Researcher: The target is a bacterial PilT domain protein. What is the site like, and what is the starting design?

Target: MKLLLDTHIVLWWLGMPERLRPEVHRTIADSDNLVFFSAVNSWEIAIKVSLGKLPVLDLEEMHRDLEKDYIRPLPVLPEHTQALVDLPWLHKDPFDRLLLAQAQHEELTLVTRDEAILAYPVSLLQG

Starting nanobody: EVQLVESGGGVVQPGGSLRLSCVASRITFGILKMAWYRQTPGNQRDWLATITDFGFDSYADSVKGRFTVSRDNAKNTVYLQMNSLRPEDTALYYCRDIWFDYWGQGTLVTVSS

Predicted starting complex, target first:
């Protein structure tokens, strides 16, 4: 499978793995699967840390820990942002919308626990 | 750890309105992405509405136009305004923090004449 992690899934993987469903944890850990985290994940975490909504954390260390677990960085490219133009307005969260656009464009399965996005035409794995 | 407590449930006639509250306590950091669910006996919990920490809301088709989610971050509280209630809205209503998967114990809404 080709996976893209939602931001809360990244945080659970790194610091609260017991919150992941065991089959989802095994799927992310499986070396036959291609797993990505997005620059959008990093952006959302950075904003929330700066606003005092998440504890302070070292983003460089976070990125290194993800890459040690074979979770690859996915940059935000112009074609990802163009894909937003046609994405339905089923909800309004700009972080989620860009992740959905990336997943659709790159043909990735988005791993998430957020049921608000299940109506989007994107492959989903409930985390 | 965070504790969520729902309130505002009760008995109401069809066509009536109720406002549910979900108060978060034991918070080190603010509540983030919050959602409302409901459950009838023997069934799975149904998602109703979500609101982000920036106030972006979304709704299930079954409640769109009748229910409104809102939040007061200063009070760490999320609300569900329910209008034009129907007998099929009878359920136990839960709030949830999506990012940390905390659930409340639920508040009962009964719509009957």
């Amino acid at each position: 499978m080709k996976l893209l992690l939602d931001t809360h899934i990244v945080l659970w993987w790194l610091g609260m793995p017991e919150r992941l469903r065991p089959e989802v944890h095994r799927t992310i850990a499986d070396s036959d699967n291609l797993v990505f985290f997005s620059a959008v994940n990093s952006w959302e975490i950075a904003i929330k840390v700066s606003l005092g909504k998440l504890p302070v954390l070292d983003l460089e260390e976070m990125h290194r820990d993800l890459e040690k677990d074979y979770i690859r960085p996915l940059p935000v490219l112009p074609e990802h942002t163009q894909a937003l133009v046609d994405l339905p307005w089923l909800h309004k969260d700009p972080f989620d919308r860009l992740l959905l656009a990336q997943a659709q464009h790159e043909e990735l399965t988005l791993v998430t626990r957020d049921e608000a996005i299940l109506a989007y035409p994107v492959s989903l794995l409930q985390g | 750890e965070v504790q969520l407590v729902e309130s505002g449930g009760g008995v109401v006639q069809p066509g009536g309105s109720l406002r549910l509250s979900c108060v978060a306590s034991r918070i080190t950091f603010g509540i983030l992405k919050m959602a409302w669910y409901r459950q009838t006996p023997g069934n799975q919990r149904d998602w109703l509405a979500t609101i982000t920490d920036f106030g972006f809301d979304s709704y299930a088709d079954s409640v769109k136009g009748r229910f409104t989610v809102s939040r007061d971050n200063a009070k760490n509280t999320v609300y569900l305004q329910m209008n034009s209630l129907r007998p099929e809205d009878t359920a136990l209503y839960y709030c949830r923090d999506i990012w940390f998967d905390y659930w409340g114990q639920g508040t009962l809404v009964t719509v009957s004449s």

Modeller: The site spans helices and loops, mixing hydrophobic side chains with acidic and basic ones. Numbering runs sequentially along each chain, without an antibody scheme. All structures and changes in binding here are computed predictions, unconfirmed by measurement.

Researcher: The first round is F29H. The binder's Phe29, in CDR1, rests against the target's Lys53, Leu54 and Pro55. What happens?

Modeller: It ranks about level, so the starting design remains the current lead. His29 keeps Leu54 and Pro55 but loses Lys53, suggesting that a smaller, more polar ring is tolerated here.

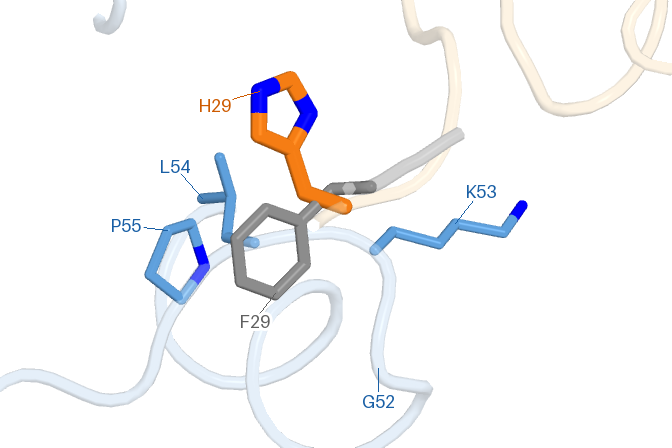
F29H beside the target's Lys53, Leu54 and Pro55, with the old side chain gray, the new one orange and target residues blue. The close-ups each come from a single predicted structure, whose polar contacts are dashed; the description keeps to bonds found in a majority of the models.

Researcher: What about L32P/S58P? Leu32 in CDR1 touches the target's Lys48 and Lys53, and Ser58 in CDR2 touches its His91.

Modeller: That scores far below the current lead and is dropped. No reliable binding arrangement emerges. Proline restricts the backbone and lacks an amide hydrogen, so either replacement could distort its loop.

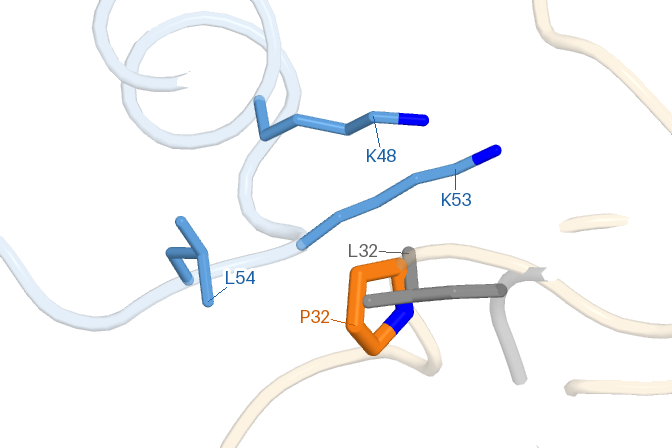
L32P near the target's Lys48, Lys53 and Leu54.

Researcher: L32Y/F100L changes the same Leu32, plus Phe100 in CDR3, which touches the target's Met16 and shares a backbone hydrogen bond with its Arg19.

Modeller: The pair ranks higher and becomes the current lead. Tyr32 lies against the target's Lys53 and Leu54 and hydrogen-bonds to the Lys53 backbone, though the binder's Asp53 loses its salt bridge to that lysine. Leu100 keeps the Arg19 bond but leaves Met16. The added hydrogen bond may help, but neither replacement can be credited separately.

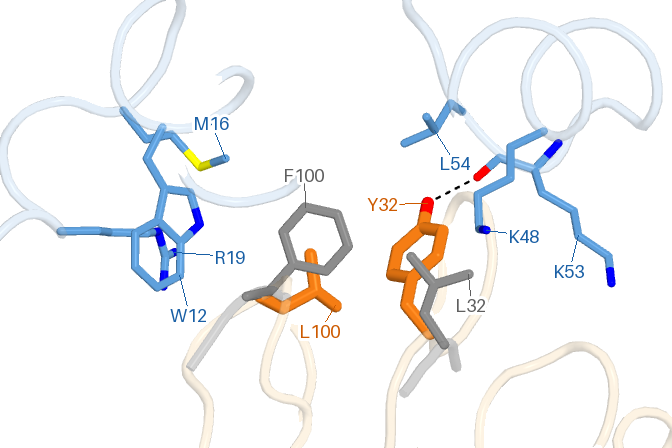
L32Y/F100L with the target's Met16, Arg19, Lys53 and Leu54.

Researcher: And R96Y? The binder's Arg96, in CDR3, forms a salt bridge with the target's Glu115 and sits against its Arg113.

Modeller: Predicted affinity is higher, and Tyr96 is carried forward. It hydrogen-bonds to Arg113. Exchanging repulsion between positive charges for a polar bond probably outweighs the lost Glu115 bridge. Elsewhere, the binder's Asp101 settles against the target's Arg19, while its Asp57 loses a salt bridge to Lys92 and its Ser58 eases away from His91.

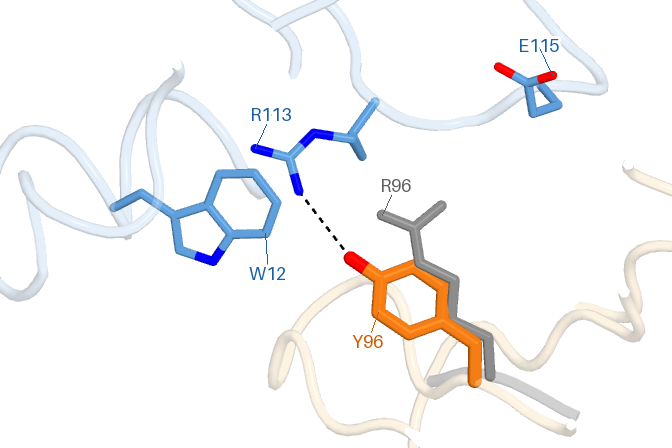
R96Y with the target's Trp12, Arg113 and Glu115.

Researcher: Next is F29D/W99G/L100P. Phe29 lies on the target's Lys53 to Pro55, and Leu100 has the backbone bond with Arg19. Trp99, in CDR3, nestles among the target's Thr7, His8, Leu11, Glu44, Lys48 and Leu54, with a backbone hydrogen bond to Trp12.

Modeller: This is expected to hurt badly, and the current lead stays. The complex cannot be modelled with confidence. Glycine would empty the tryptophan's pocket, but a charge beside the target's Leu54 or a proline in CDR3 could also contribute.

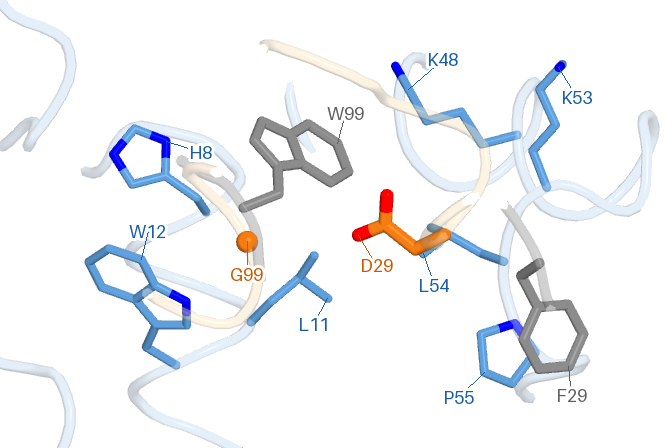
W99G and F29D, overlaid on the earlier design's pose, with the target's His8, Leu11, Lys48 and Leu54.

Researcher: How does Y32L/F56W/I98L fare? Tyr32 touches the target's Lys48, Lys53 and Leu54 and bonds to the Lys53 backbone. Phe56 in CDR2 covers its Lys92, Asp93 and Pro94, and Ile98 in CDR3 meets its His8 and Asp114.

Modeller: It scores above the current lead and takes its place. Trp56 covers the same stretch with a larger ring, and Leu98 additionally reaches Arg113. Leu32 touches only Lys53, whose salt bridge with the binder's Asp53 returns. Closer packing may explain the gain, though the contributions are inseparable.

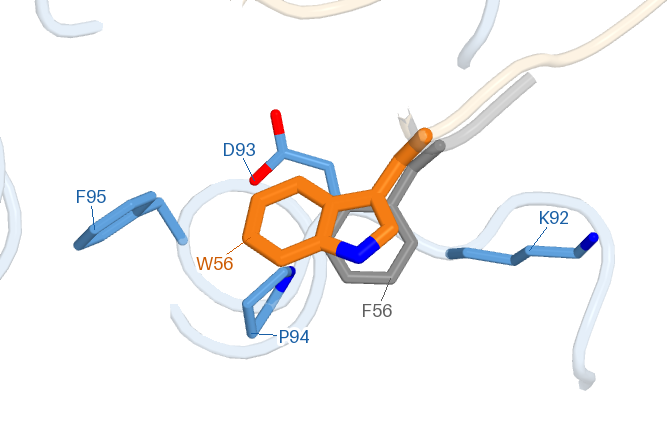
F56W against the target's Lys92, Asp93, Pro94 and Phe95.

Researcher: Then F29L/W99M, replacing the binder's ring on the target's Lys53 to Pro55 and the ring in the pocket by His8 and Leu11?

Modeller: It ranks much lower and is set aside. Leu29 retains its neighbours, whereas Met99 keeps only His8 and the backbone bond to Trp12. The binder's Asp53 also loses its Lys53 bridge. I suspect that slender methionine cannot fill the space a broad indole ring occupies.

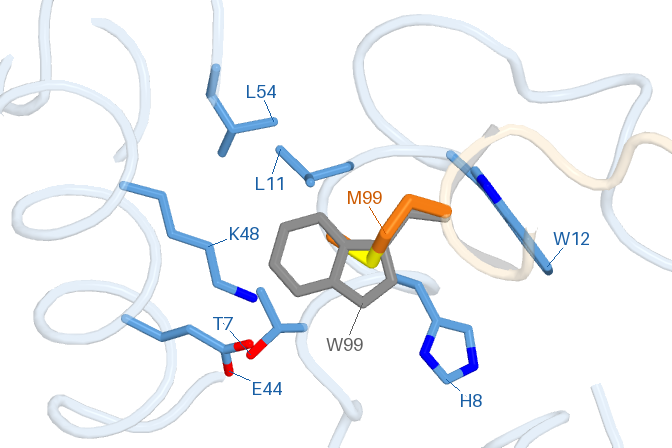
W99M among the target's Thr7, His8, Leu11, Glu44, Lys48 and Leu54.

Researcher: W56Q/W99E replaces the tryptophan on the target's Lys92 to Pro94 together with the one in that pocket.

Modeller: Predicted affinity is far lower, so both tryptophans stay. There is no trustworthy pose to inspect. Both replacements remove aromatic surface, and the binder's Glu99 would bring a negative charge near the target's Glu44.

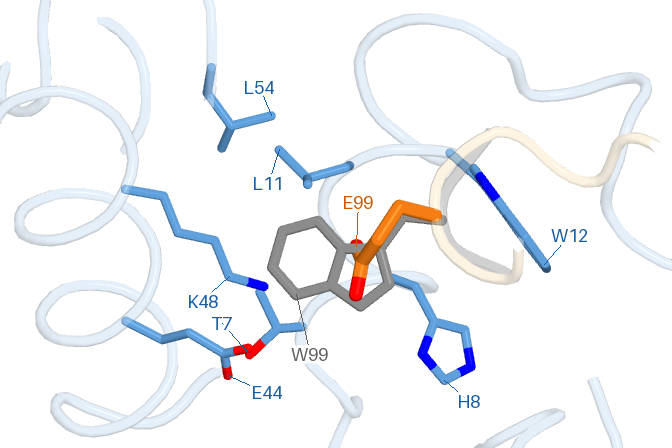
W99E with the target's His8, Leu11, Glu44 and Lys48.

Researcher: What of K33V/D57T/L100N? Lys33 in CDR1 forms salt bridges with the target's Asp93, Asp96 and Asp114. Asp57 now only grazes its Lys92, and Leu100 its Arg19.

Modeller: The variant falls far below the current lead and is discarded. Its placement on the target is uncertain. Since the other old residues make so little contact, the likeliest cause is that valine leaves the aspartate cluster without a positive partner.

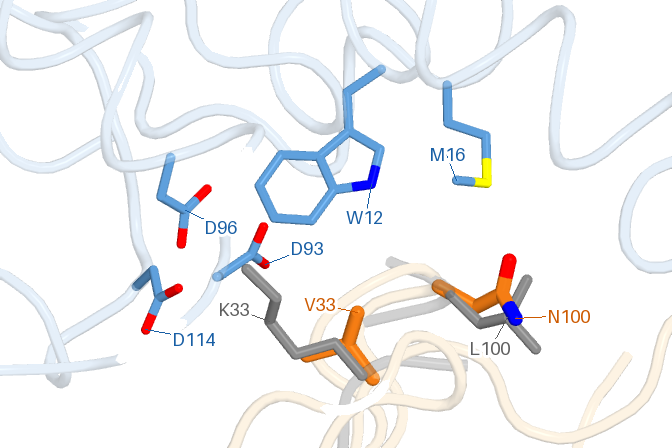
K33V and L100N, superimposed on the earlier design's pose, with the target's Met16, Asp93, Asp96 and Asp114.

Researcher: And S58V, where the binder's serine just brushes the target's His91 and Ala116?

Modeller: It is expected to make little difference, and Ser58 is kept. Val58 does rest against His91, but that contact is probably too peripheral to matter much.

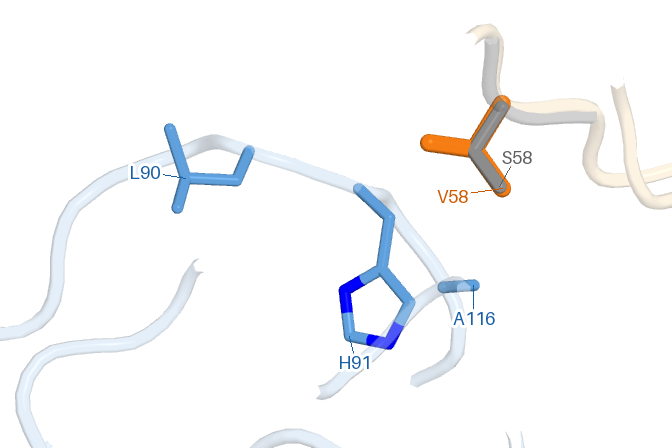
S58V near the target's Leu90, His91 and Ala116.

Researcher: L98G removes the binder's side chain that meets the target's His8, Arg113 and Asp114. What follows?

Modeller: That alone ranks far lower, so Leu98 stays. Gly98 only skims the target's His8 and Trp12, and the neighbouring Trp99 loses His8 too. Leucine appears both to fill space and to support the tryptophan, while glycine may also loosen the loop.

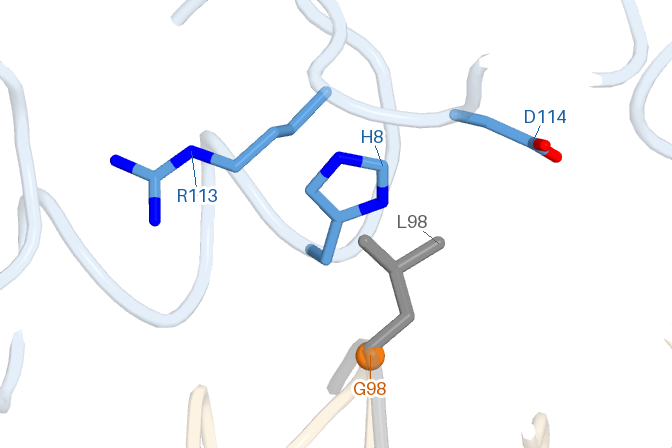
L98G with the target's His8, Arg113 and Asp114.

Researcher: Now L100I/D101E, both in CDR3. Leu100 lightly touches the target's Arg19. Asp101 lies against its Trp12 and Arg19, forms salt bridges with Arg19 and Arg113, and shares a backbone hydrogen bond with Arg19.

Modeller: The pair scores far below the current lead, which is retained. Ile100 gains a backbone bond with Arg19. Glu101 keeps the packing and the Arg113 bridge but loses both polar links to Arg19. That loss could be responsible, although this round cannot exclude the isoleucine.

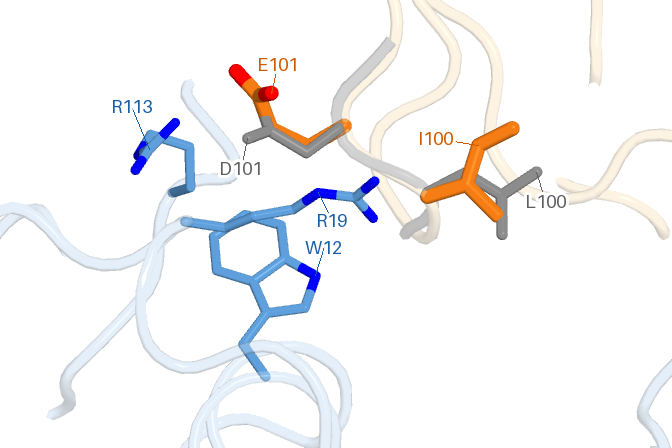
L100I/D101E with the target's Trp12, Arg19 and Arg113.

Researcher: How about L32Y/L98Y? Leu32 touches the target's Lys53, and Leu98 its His8, Arg113 and Asp114.

Modeller: Predicted affinity drops steeply, and both leucines remain. Tyr32 bonds to the target's Lys53 backbone and touches Leu54, while Tyr98 retains only Asp114. The binder's Trp99 loses Glu44 and its Asp53 loses the Lys53 bridge, though Leu100 regains its Arg19 bond. Tyr32 was part of an earlier improvement, so a poor fit of the bulky Tyr98 is the likelier cause.

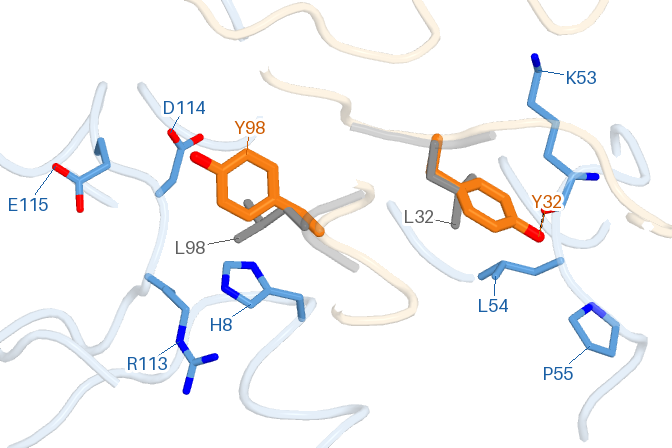
L32Y/L98Y with the target's His8, Lys53, Leu54, Arg113 and Asp114.

Researcher: What does D101E do alone, given that the aspartate touches the target's Trp12 and links its Arg19 and Arg113?

Modeller: It ranks much lower and is not adopted. Again Glu101 holds Arg113 but loses the salt bridge and backbone bond with Arg19, so the earlier drop needs no help from Ile100. The charge is unchanged, which suggests that the extra methylene misplaces the carboxylate.

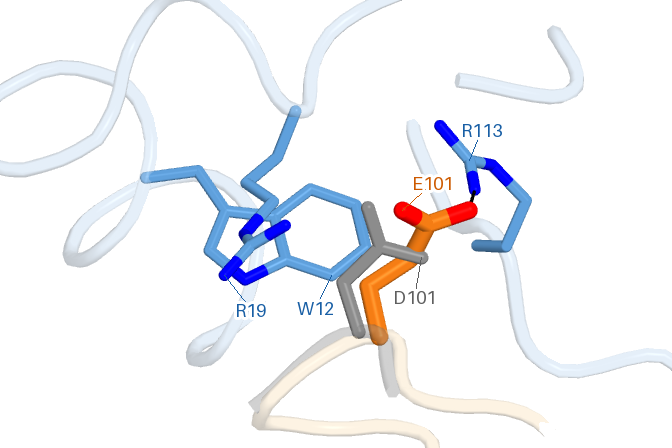
D101E with the target's Trp12, Arg19 and Arg113.

Researcher: W56F/Y96R restores two starting residues. Trp56 covers the target's Lys92 to Pro94, and Tyr96 now only grazes its Trp12 and Arg113.

Modeller: Together they are expected to hurt greatly, and the current lead stands. Phe56 keeps the same neighbours. Arg96 recovers the Glu115 bridge but again sits near the positive Arg113, which Leu98 stops touching. New contacts from the binder's Phe54 to Ile47 and Ser58 to His91 do not compensate. Repulsion fits the earlier R96Y result, though the smaller ring may cost something too.

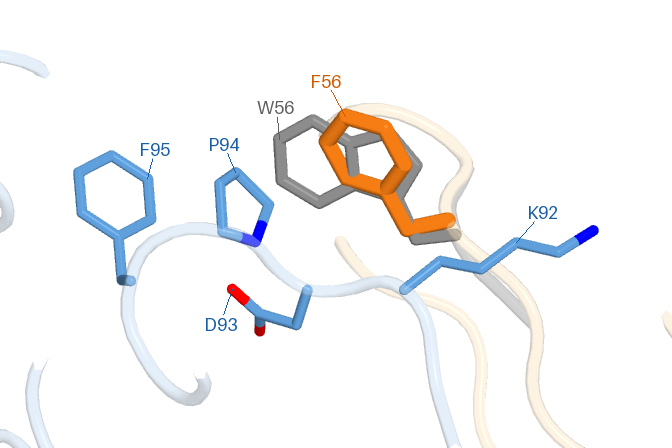
W56F against the target's Lys92, Asp93, Pro94 and Phe95.

Researcher: And K33R/T52K/W99R? Lys33 pairs with the target's aspartate cluster, Thr52 in CDR2 touches its Asp93, and Trp99 fills the pocket beside its Leu11 and Lys48.

Modeller: This scores far below the current lead and is dropped. No convincing complex is predicted. Arg99 would put a positive charge into a partly hydrophobic pocket near Lys48, and the other longer side chains might crowd Asp93. The blame cannot be divided.

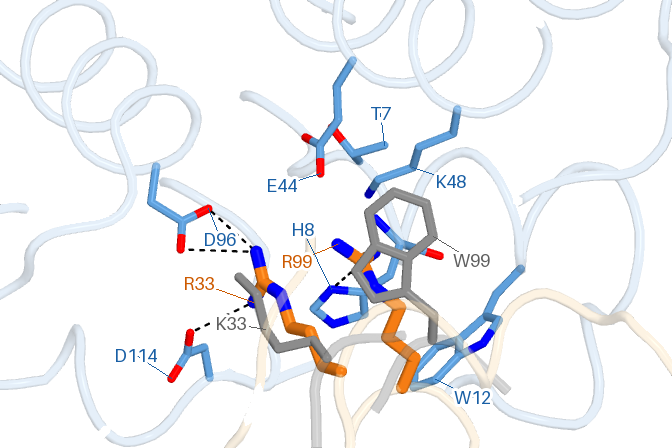
W99R and K33R with the target's His8, Glu44, Lys48, Asp96 and Asp114.

Researcher: Which design is best overall?

Modeller: The one from round six, which differs from the start by F56W/R96Y/I98L/F100L. It ranks far higher than the start, with a confidently predicted interface.

Final nanobody: EVQLVESGGGVVQPGGSLRLSCVASRITFGILKMAWYRQTPGNQRDWLATITDFGWDSYADSVKGRFTVSRDNAKNTVYLQMNSLRPEDTALYYCYDLWLDYWGQGTLVTVSS

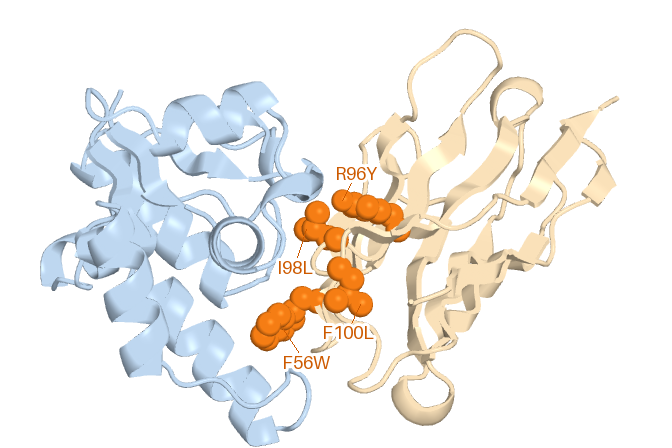
The whole final complex, with the target pale blue, the binder pale orange and side chains that differ from the start as orange spheres.

Researcher: So what does this target want from a binder?

Modeller: The predictions favor a CDR3 with Trp99 in the pocket by the target's His8 and Leu11, a medium-sized aliphatic side chain such as Leu98 beside it, and the short acid Asp101 linking the target's Arg19 and Arg113. At binder position 96, neutral tyrosine is preferred to arginine.

They also favor keeping Lys33 against the target's aspartate cluster and a large aromatic at binder position 56 over the target's Lys92 to Pro94. The evidence for those two and Trp99 comes from contacts and combined replacements. Binder positions 29 and 58 tolerate histidine and valine respectively, without gain.

The changes to avoid are removing the side chain at binder position 98, lengthening the acid at 101 and placing positive charge beside the target's Arg113. Less directly, the predictions argue against replacing Trp99, putting tyrosine at 98 or introducing prolines into the binding loops.